Client: The site on this target, transcription elongation factor GreA from Oscillibacter, is crowded with acidic side chains, yet also has a tyrosine, a leucine and a lysine. How does an antibody Fv suit that mixture?

Target: MIKTARVITGKSKSGEIGLFDTVEVYFEEDGETQKIQIVTTLRQDAMKGFISKESPVGKALMGHRAGDRVCVEVNPGYSYYVKILAIEKGEDDESLPISTF

Starting Fv: VH: DVQLQESGPSLVKPSQTLSLTCSVTGDSITSNAWSWIRKFPGNRLEYMGYVRANGRTVYNPSLKSRISITRDTSKNQYYLDLNSVTTEDTATYYCANTLRGYWGQGTLVTVSA VL: DIVLTQSPATLSVTPGNSVSLSCRASQSVSSALHWYQQKSHESPRLLIKFASELASGIPSRFSGSGSGTDFTLSINSVETEDFGMYFCQQSYSSPKTFGGGTKLEIK

Backbone model:
Amino acid sequence: MIKTARVITGKSKSGEIGLFDTVEVYFEEDGETQKIQIVTTLRQDAMKGFISKESPVGKALMGHRAGDRVCVEVNPGYSYYVKILAIEKGEDDESLPISTF
Amino acid sequence: DVQLQESGPSLVKPSQTLSLTCSVTGDSITSNAWSWIRKFPGNRLEYMGYVRANGRTVYNPSLKSRISITRDTSKNQYYLDLNSVTTEDTATYYCANTLRGYWGQGTLVTVSA
Amino acid sequence: DIVLTQSPATLSVTPGNSVSLSCRASQSVSSALHWYQQKSHESPRLLIKFASELASGIPSRFSGSGSGTDFTLSINSVETEDFGMYFCQQSYSSPKTFGGGTKLEIK
């Protein structure tokens, strides 16, 4: 049975952070804003602002909206808060791997 | 409750170093960013700089060669040193955690011969 | 540096009327714009953070709006204790900067 290439595209609900979205985030611990893009783990590059959806930051941001204040839990005993300033909906740059079989 | 208190001299001579202390109670200075802000005569505010939770500092470039912000986590205090002051540095100095709404009462420092 | 231009410089109002104060940024600050009140002989008081979030303990007659470059602080039904200076401040880009202020005074 063949699945289509578009079955797992990262469409998020309007206004909610999803895969491939670019997010402007205020890091309260640093007092600074950064622009990051949520990507798959294979595409992550923290120095370029490509953050895996499975990372502590990525997990914390997924599904949230602009204006939300979210807690990023790095490990037991260490967490910090971020403020979501803006979301730019992203799209798959290239047709992403198709789940086959 | 979180309280901030500035302390230090109210009068400093030109060319000297202005040194201020912020004593913080009710919160840890390692939990987020802590700032120094000054208000000049005429109601102009300047964000001088801040120390992040990890101890790294960010300075206003206009002050970069003269400013130093340090901290002593064991005393829960952080400090401002401003070198080579002139009369243009006369201002009310505040320590603050601005986005949590915590400000010291402010201390007027006059730079005069 | 990001310049924040506040207008008007002075705003005269009769208590009970509503006012709006403007802050315009020289480039986008997204929603990282905050509003403070400072009365004579007092420290600044945080009113609004992140453009529209009311700070703890601030009366609901204060509200903020805007994003990007154009921001507004609104005071519905101004009370006598509201007179004083109002400043906007951006935390989007280093160095953090303040606007020049708006003086709200009794008409």

Consultant: Every structure and outcome here is a computed prediction, not a measurement. Numbering runs sequentially along each chain. Initially, the heavy chain meets the target's acidic loop around Glu29 and Asp30, while the light chain covers strand residues Glu24, Tyr26, Lys83 and Leu85. Each mutant is built on and compared with the best design so far, the reference.

Client: Any binding penalty from heavy-chain R52K + light-chain E53Q?

Consultant: None predicted, and no bonus either. Heavy-chain Lys52 keeps arginine's salt bridge to target Glu32, while light-chain Gln53 trades a salt bridge with target Lys83 for a hydrogen bond.

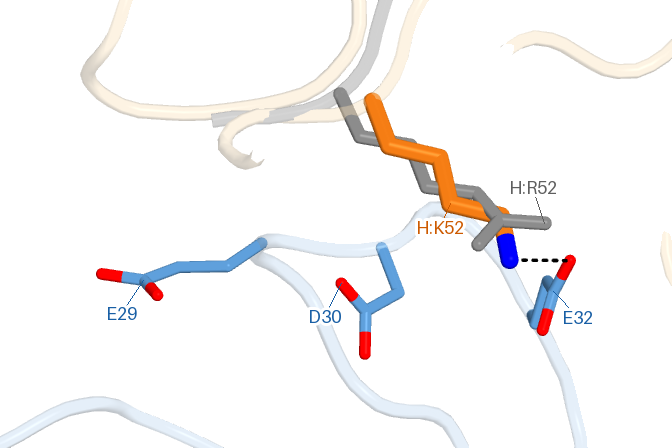
Heavy-chain R52K near target Glu29, Asp30 and Glu32, with the old side chain gray, the new orange and the target blue. Each close-up shows one of several predicted models, with close polar atoms joined by dashes; the description keeps to bonds found in a majority of the models.

Client: How does heavy-chain L99I + light-chain S30E stack up?

Consultant: Behind the reference in predicted binding. Heavy-chain Leu99 packs against target Tyr26, and light-chain Ser30 hydrogen-bonds to target Glu24. The mutant has no reliable placement, so contacts cannot explain the loss.

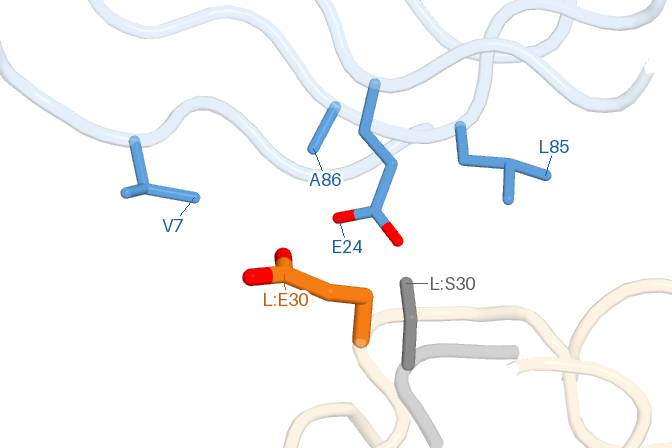
Light-chain S30E near target Glu24, Leu85 and Ala86.

Client: Is light-chain S30N + S31N a stronger binder or a weaker one?

Consultant: A much weaker one, by prediction. Both serines lie by target Leu85. Larger asparagines might crowd that spot, but the modelled complex is too uncertain to tell.

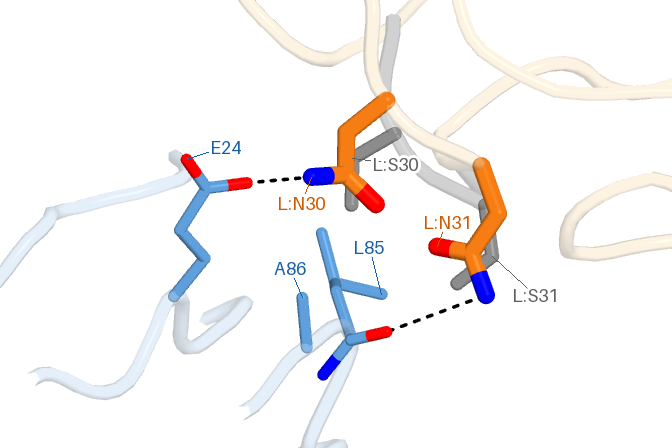
Light-chain S30N + S31N near target Glu24, Leu85 and Ala86.

Client: Any penalty from light-chain F50Y + Y92F?

Consultant: Yes, a large predicted one, with no dependable structure. Phe50 rests on target Tyr26, Lys83 and Leu85, and Tyr92 hydrogen-bonds to target Glu24. Adding a hydroxyl to the first ring or removing it from the second could be responsible.

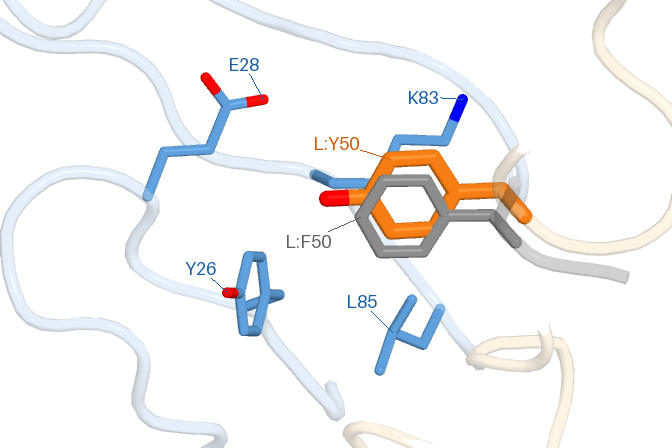
Light-chain F50Y near target Tyr26, Lys83 and Leu85.

Client: Where does heavy-chain R52K + light-chain E53D stand?

Consultant: Ahead in predicted binding, so it becomes the reference. Both salt bridges persist, and heavy-chain Tyr50 gains a hydrogen bond to target Asp30's backbone and packing against Gly31. Only light-chain position 53 differs from the first mutant, suggesting that a short carboxylate suits target Lys83, at least alongside heavy-chain Lys52.

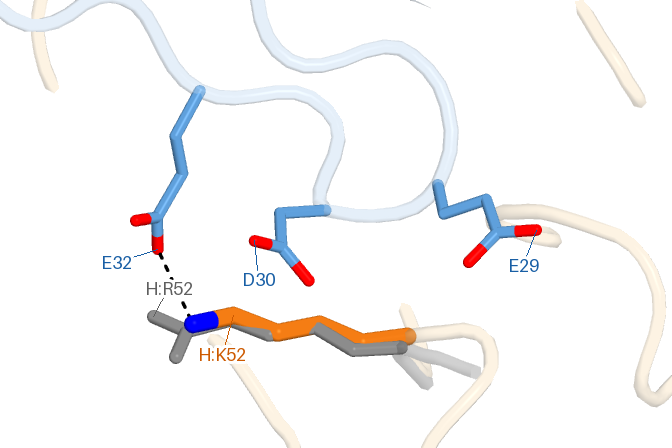
Heavy-chain R52K beside target Glu29, Asp30 and Glu32.

Client: Stronger or weaker with heavy-chain S31K + A53N?

Consultant: Neither; predicted binding is equivalent. Lys31 finds no lasting partner. Asn53 still hydrogen-bonds to target Glu29, though no longer backbone to backbone like alanine. Heavy-chain Tyr50 exchanges its bonds to the target loop's backbone for one to Glu32.

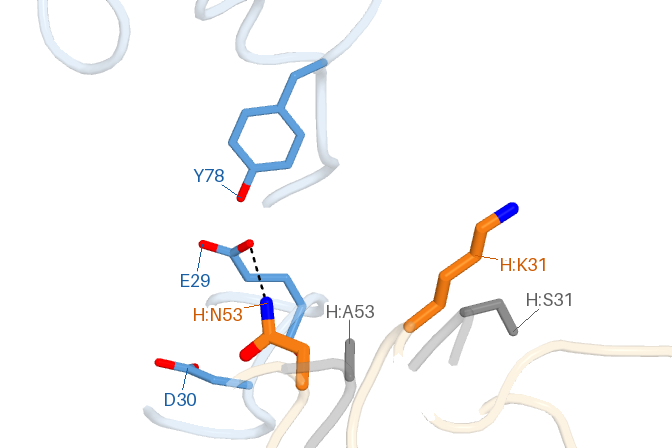
Heavy-chain S31K + A53N near target Glu29 and Asp30.

Client: Does heavy-chain N32D + light-chain S30E cost anything?

Consultant: No predicted cost or gain. Heavy-chain Asp32, like asparagine, only grazes the acidic loop. Light-chain Glu30 loses serine's hydrogen bond and puts like charge near target Glu24, but packs against it and Ala86, perhaps compensating. That casts suspicion on heavy-chain L99I in the earlier pairing, although the background differs.

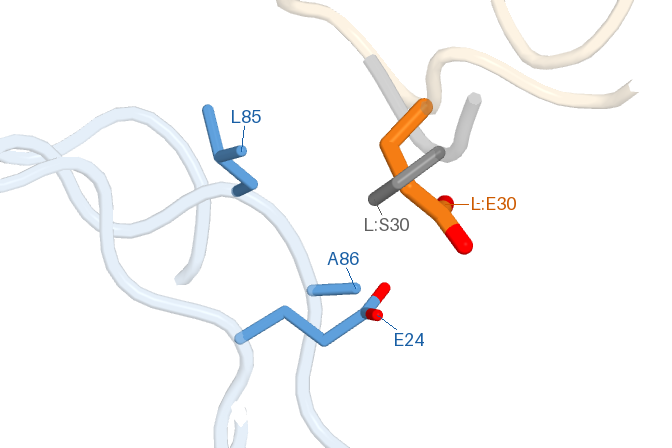
Light-chain S30E beside target Glu24, Leu85 and Ala86.

Client: How does heavy-chain N32G + light-chain S31A compare?

Consultant: It is predicted to bind better, and becomes the reference. Heavy-chain Gly32 gains a backbone hydrogen bond to target Glu29, possibly because shedding the side chain allows a closer approach. Heavy-chain Arg100 forms a salt bridge with Glu29 too, and Leu99 shifts from target Tyr26 to Glu28. Light-chain Ala31 gives up serine's bond to target Leu85's backbone. Neither mutation can be credited alone.

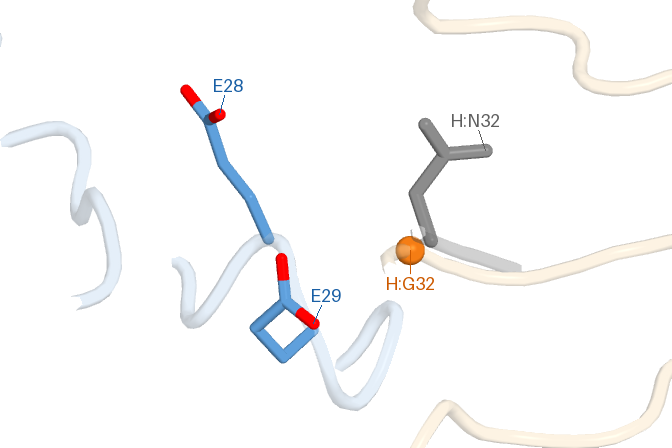
Heavy-chain N32G near target Glu28 and Glu29.

Client: Does light-chain D53S + Y92M bind more strongly or more weakly?

Consultant: Far more weakly, the prediction says. Ser53 loses the salt bridge to target Lys83. Met92 still touches target Thr33 but loses tyrosine's hydrogen bond and packing with Glu24. Two polar anchors go together, which plausibly explains the drop.

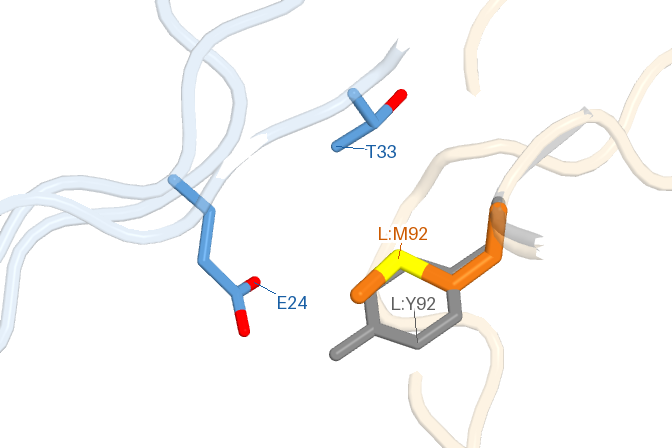
Light-chain Y92M near target Glu24 and Thr33, with the old binder overlaid on the new pose.

Client: Is there a penalty for light-chain S91R + Y92W?

Consultant: Yes, a predicted one. Arg91 adds a hydrogen bond to target Tyr26, and Trp92 packs against target Glu24, Thr33 and Leu85. However, the hydrogen bond to Glu24 disappears, as does heavy-chain Arg100's salt bridge. Extra bulk apparently cannot make up the difference.

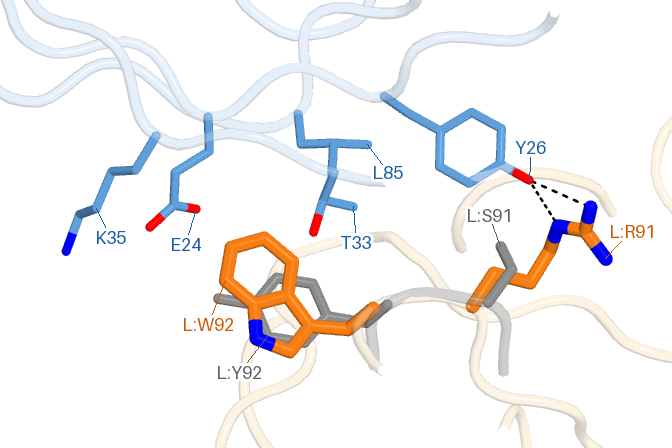
Light-chain S91R + Y92W near target Glu24, Tyr26, Thr33 and Leu85.

Client: How does light-chain S91D + S94N measure up?

Consultant: Ahead in computed binding, making it the new reference. Asp91 adds a hydrogen bond to serine's packing on target Tyr26, Asn94 merely brushes target Glu32, and light-chain Tyr92 now reaches Leu85. Heavy-chain Arg100's salt bridge is lost here too, so it seems dispensable.

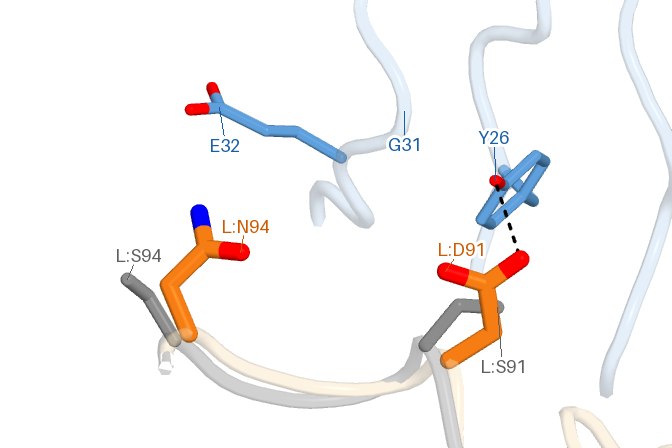
Light-chain S91D + S94N near target Tyr26, Gly31 and Glu32.

Client: Which describes heavy-chain T30P + S31N, stronger or weaker?

Consultant: Neither, by prediction. The old residues scarcely reach target Glu29, and the new ones make no consistent contact. Heavy-chain Gly32's backbone bond to Glu29 goes without evident cost.

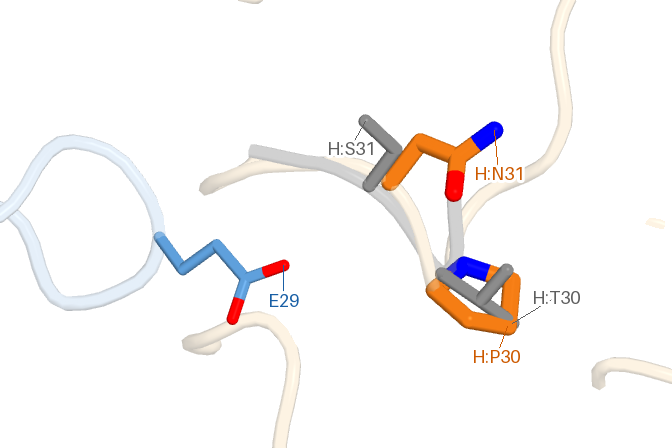
Heavy-chain T30P + S31N near target Glu29.

Client: Any binding cost from heavy-chain T30G + G32P?

Consultant: None expected, and no benefit. Gly30 stays off the target. Pro32, which has no backbone NH, replaces glycine's hydrogen bond with packing against target Glu28 and Glu29, seemingly an even trade.

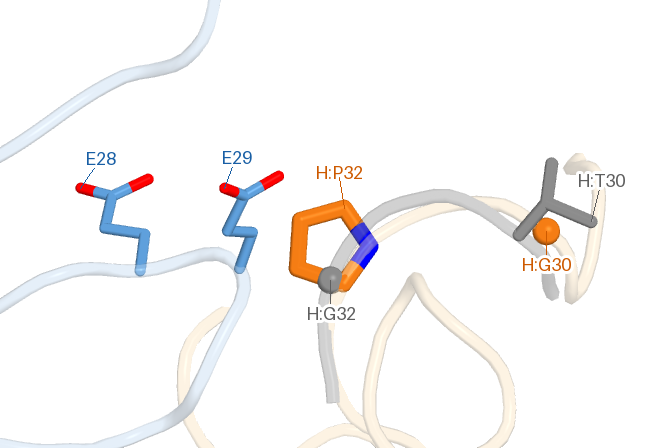
Heavy-chain T30G + G32P near target Glu28 and Glu29.

Client: How does heavy-chain L99F + light-chain Y92L fare?

Consultant: Far behind in predicted binding. Heavy-chain Phe99 reaches target Tyr26 as well as Glu28, but light-chain Leu92 keeps only Thr33, losing Glu24 and Leu85. The missing tyrosine is the likelier cause, though it isn't isolated.

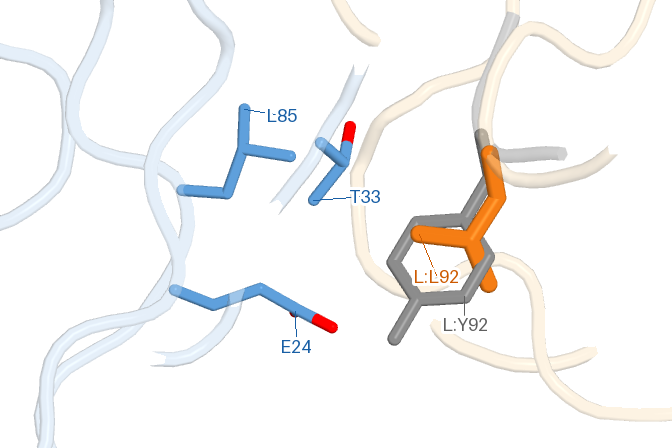
Light-chain Y92L near target Glu24, Thr33 and Leu85.

Client: Is heavy-chain A33P + light-chain D91V stronger or weaker?

Consultant: Predicted binding is about equal. Heavy-chain Pro33 gains packing against target Glu29, while Gly32 loses its bond there. Light-chain Val91 still packs on target Tyr26, so aspartate's hydrogen bond looks optional.

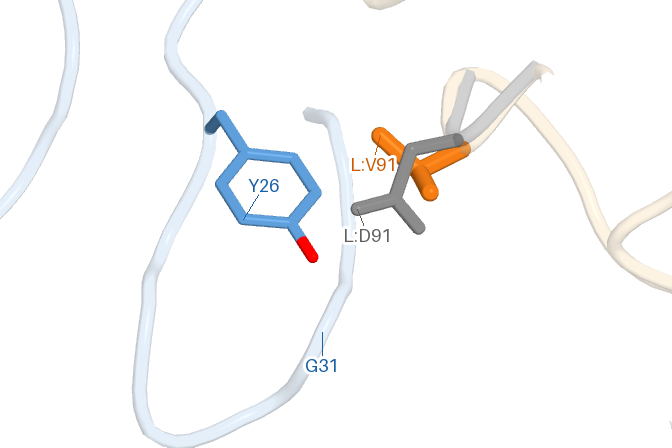
Light-chain D91V near target Tyr26 and Gly31.

Client: Which design is best overall?

Consultant: The one with heavy-chain N32G + R52K and light-chain S31A + E53D + S91D + S94N. Its modelled interface is confident, and its predicted binding far exceeds the start's.

Final Fv: VH: DVQLQESGPSLVKPSQTLSLTCSVTGDSITSGAWSWIRKFPGNRLEYMGYVKANGRTVYNPSLKSRISITRDTSKNQYYLDLNSVTTEDTATYYCANTLRGYWGQGTLVTVSA VL: DIVLTQSPATLSVTPGNSVSLSCRASQSVSAALHWYQQKSHESPRLLIKFASDLASGIPSRFSGSGSGTDFTLSINSVETEDFGMYFCQQDYSNPKTFGGGTKLEIK

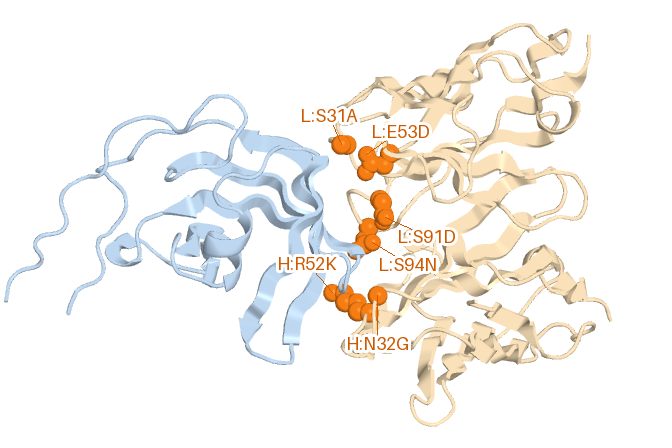
The final complex, with the target pale blue, the binder pale orange and changed side chains as orange spheres.

Client: So what does this target want?

Consultant: On the strands, the predictions favor light-chain Tyr92, bonding to target Glu24 while packing on Thr33 and Leu85. They also favor light-chain Phe50 over target Tyr26 and Leu85, Asp53 opposite Lys83, and a compact residue at 91 against Tyr26.

At the acidic loop, they favor a positive heavy-chain residue 52 for target Glu32, heavy-chain Leu99 against Glu28, and glycine or proline at heavy-chain 32 beside Glu29. Heavy-chain Tyr50 and Ala53 and light-chain Lys96 hydrogen-bond to the target's backbone, while heavy-chain 30 and 31 tolerate change.

Avoid paired asparagines at light-chain 30 and 31, and be wary of replacing heavy-chain Leu99. Above all, keep light-chain Tyr92: every mutant without it is predicted to bind worse, though each also carries a second mutation.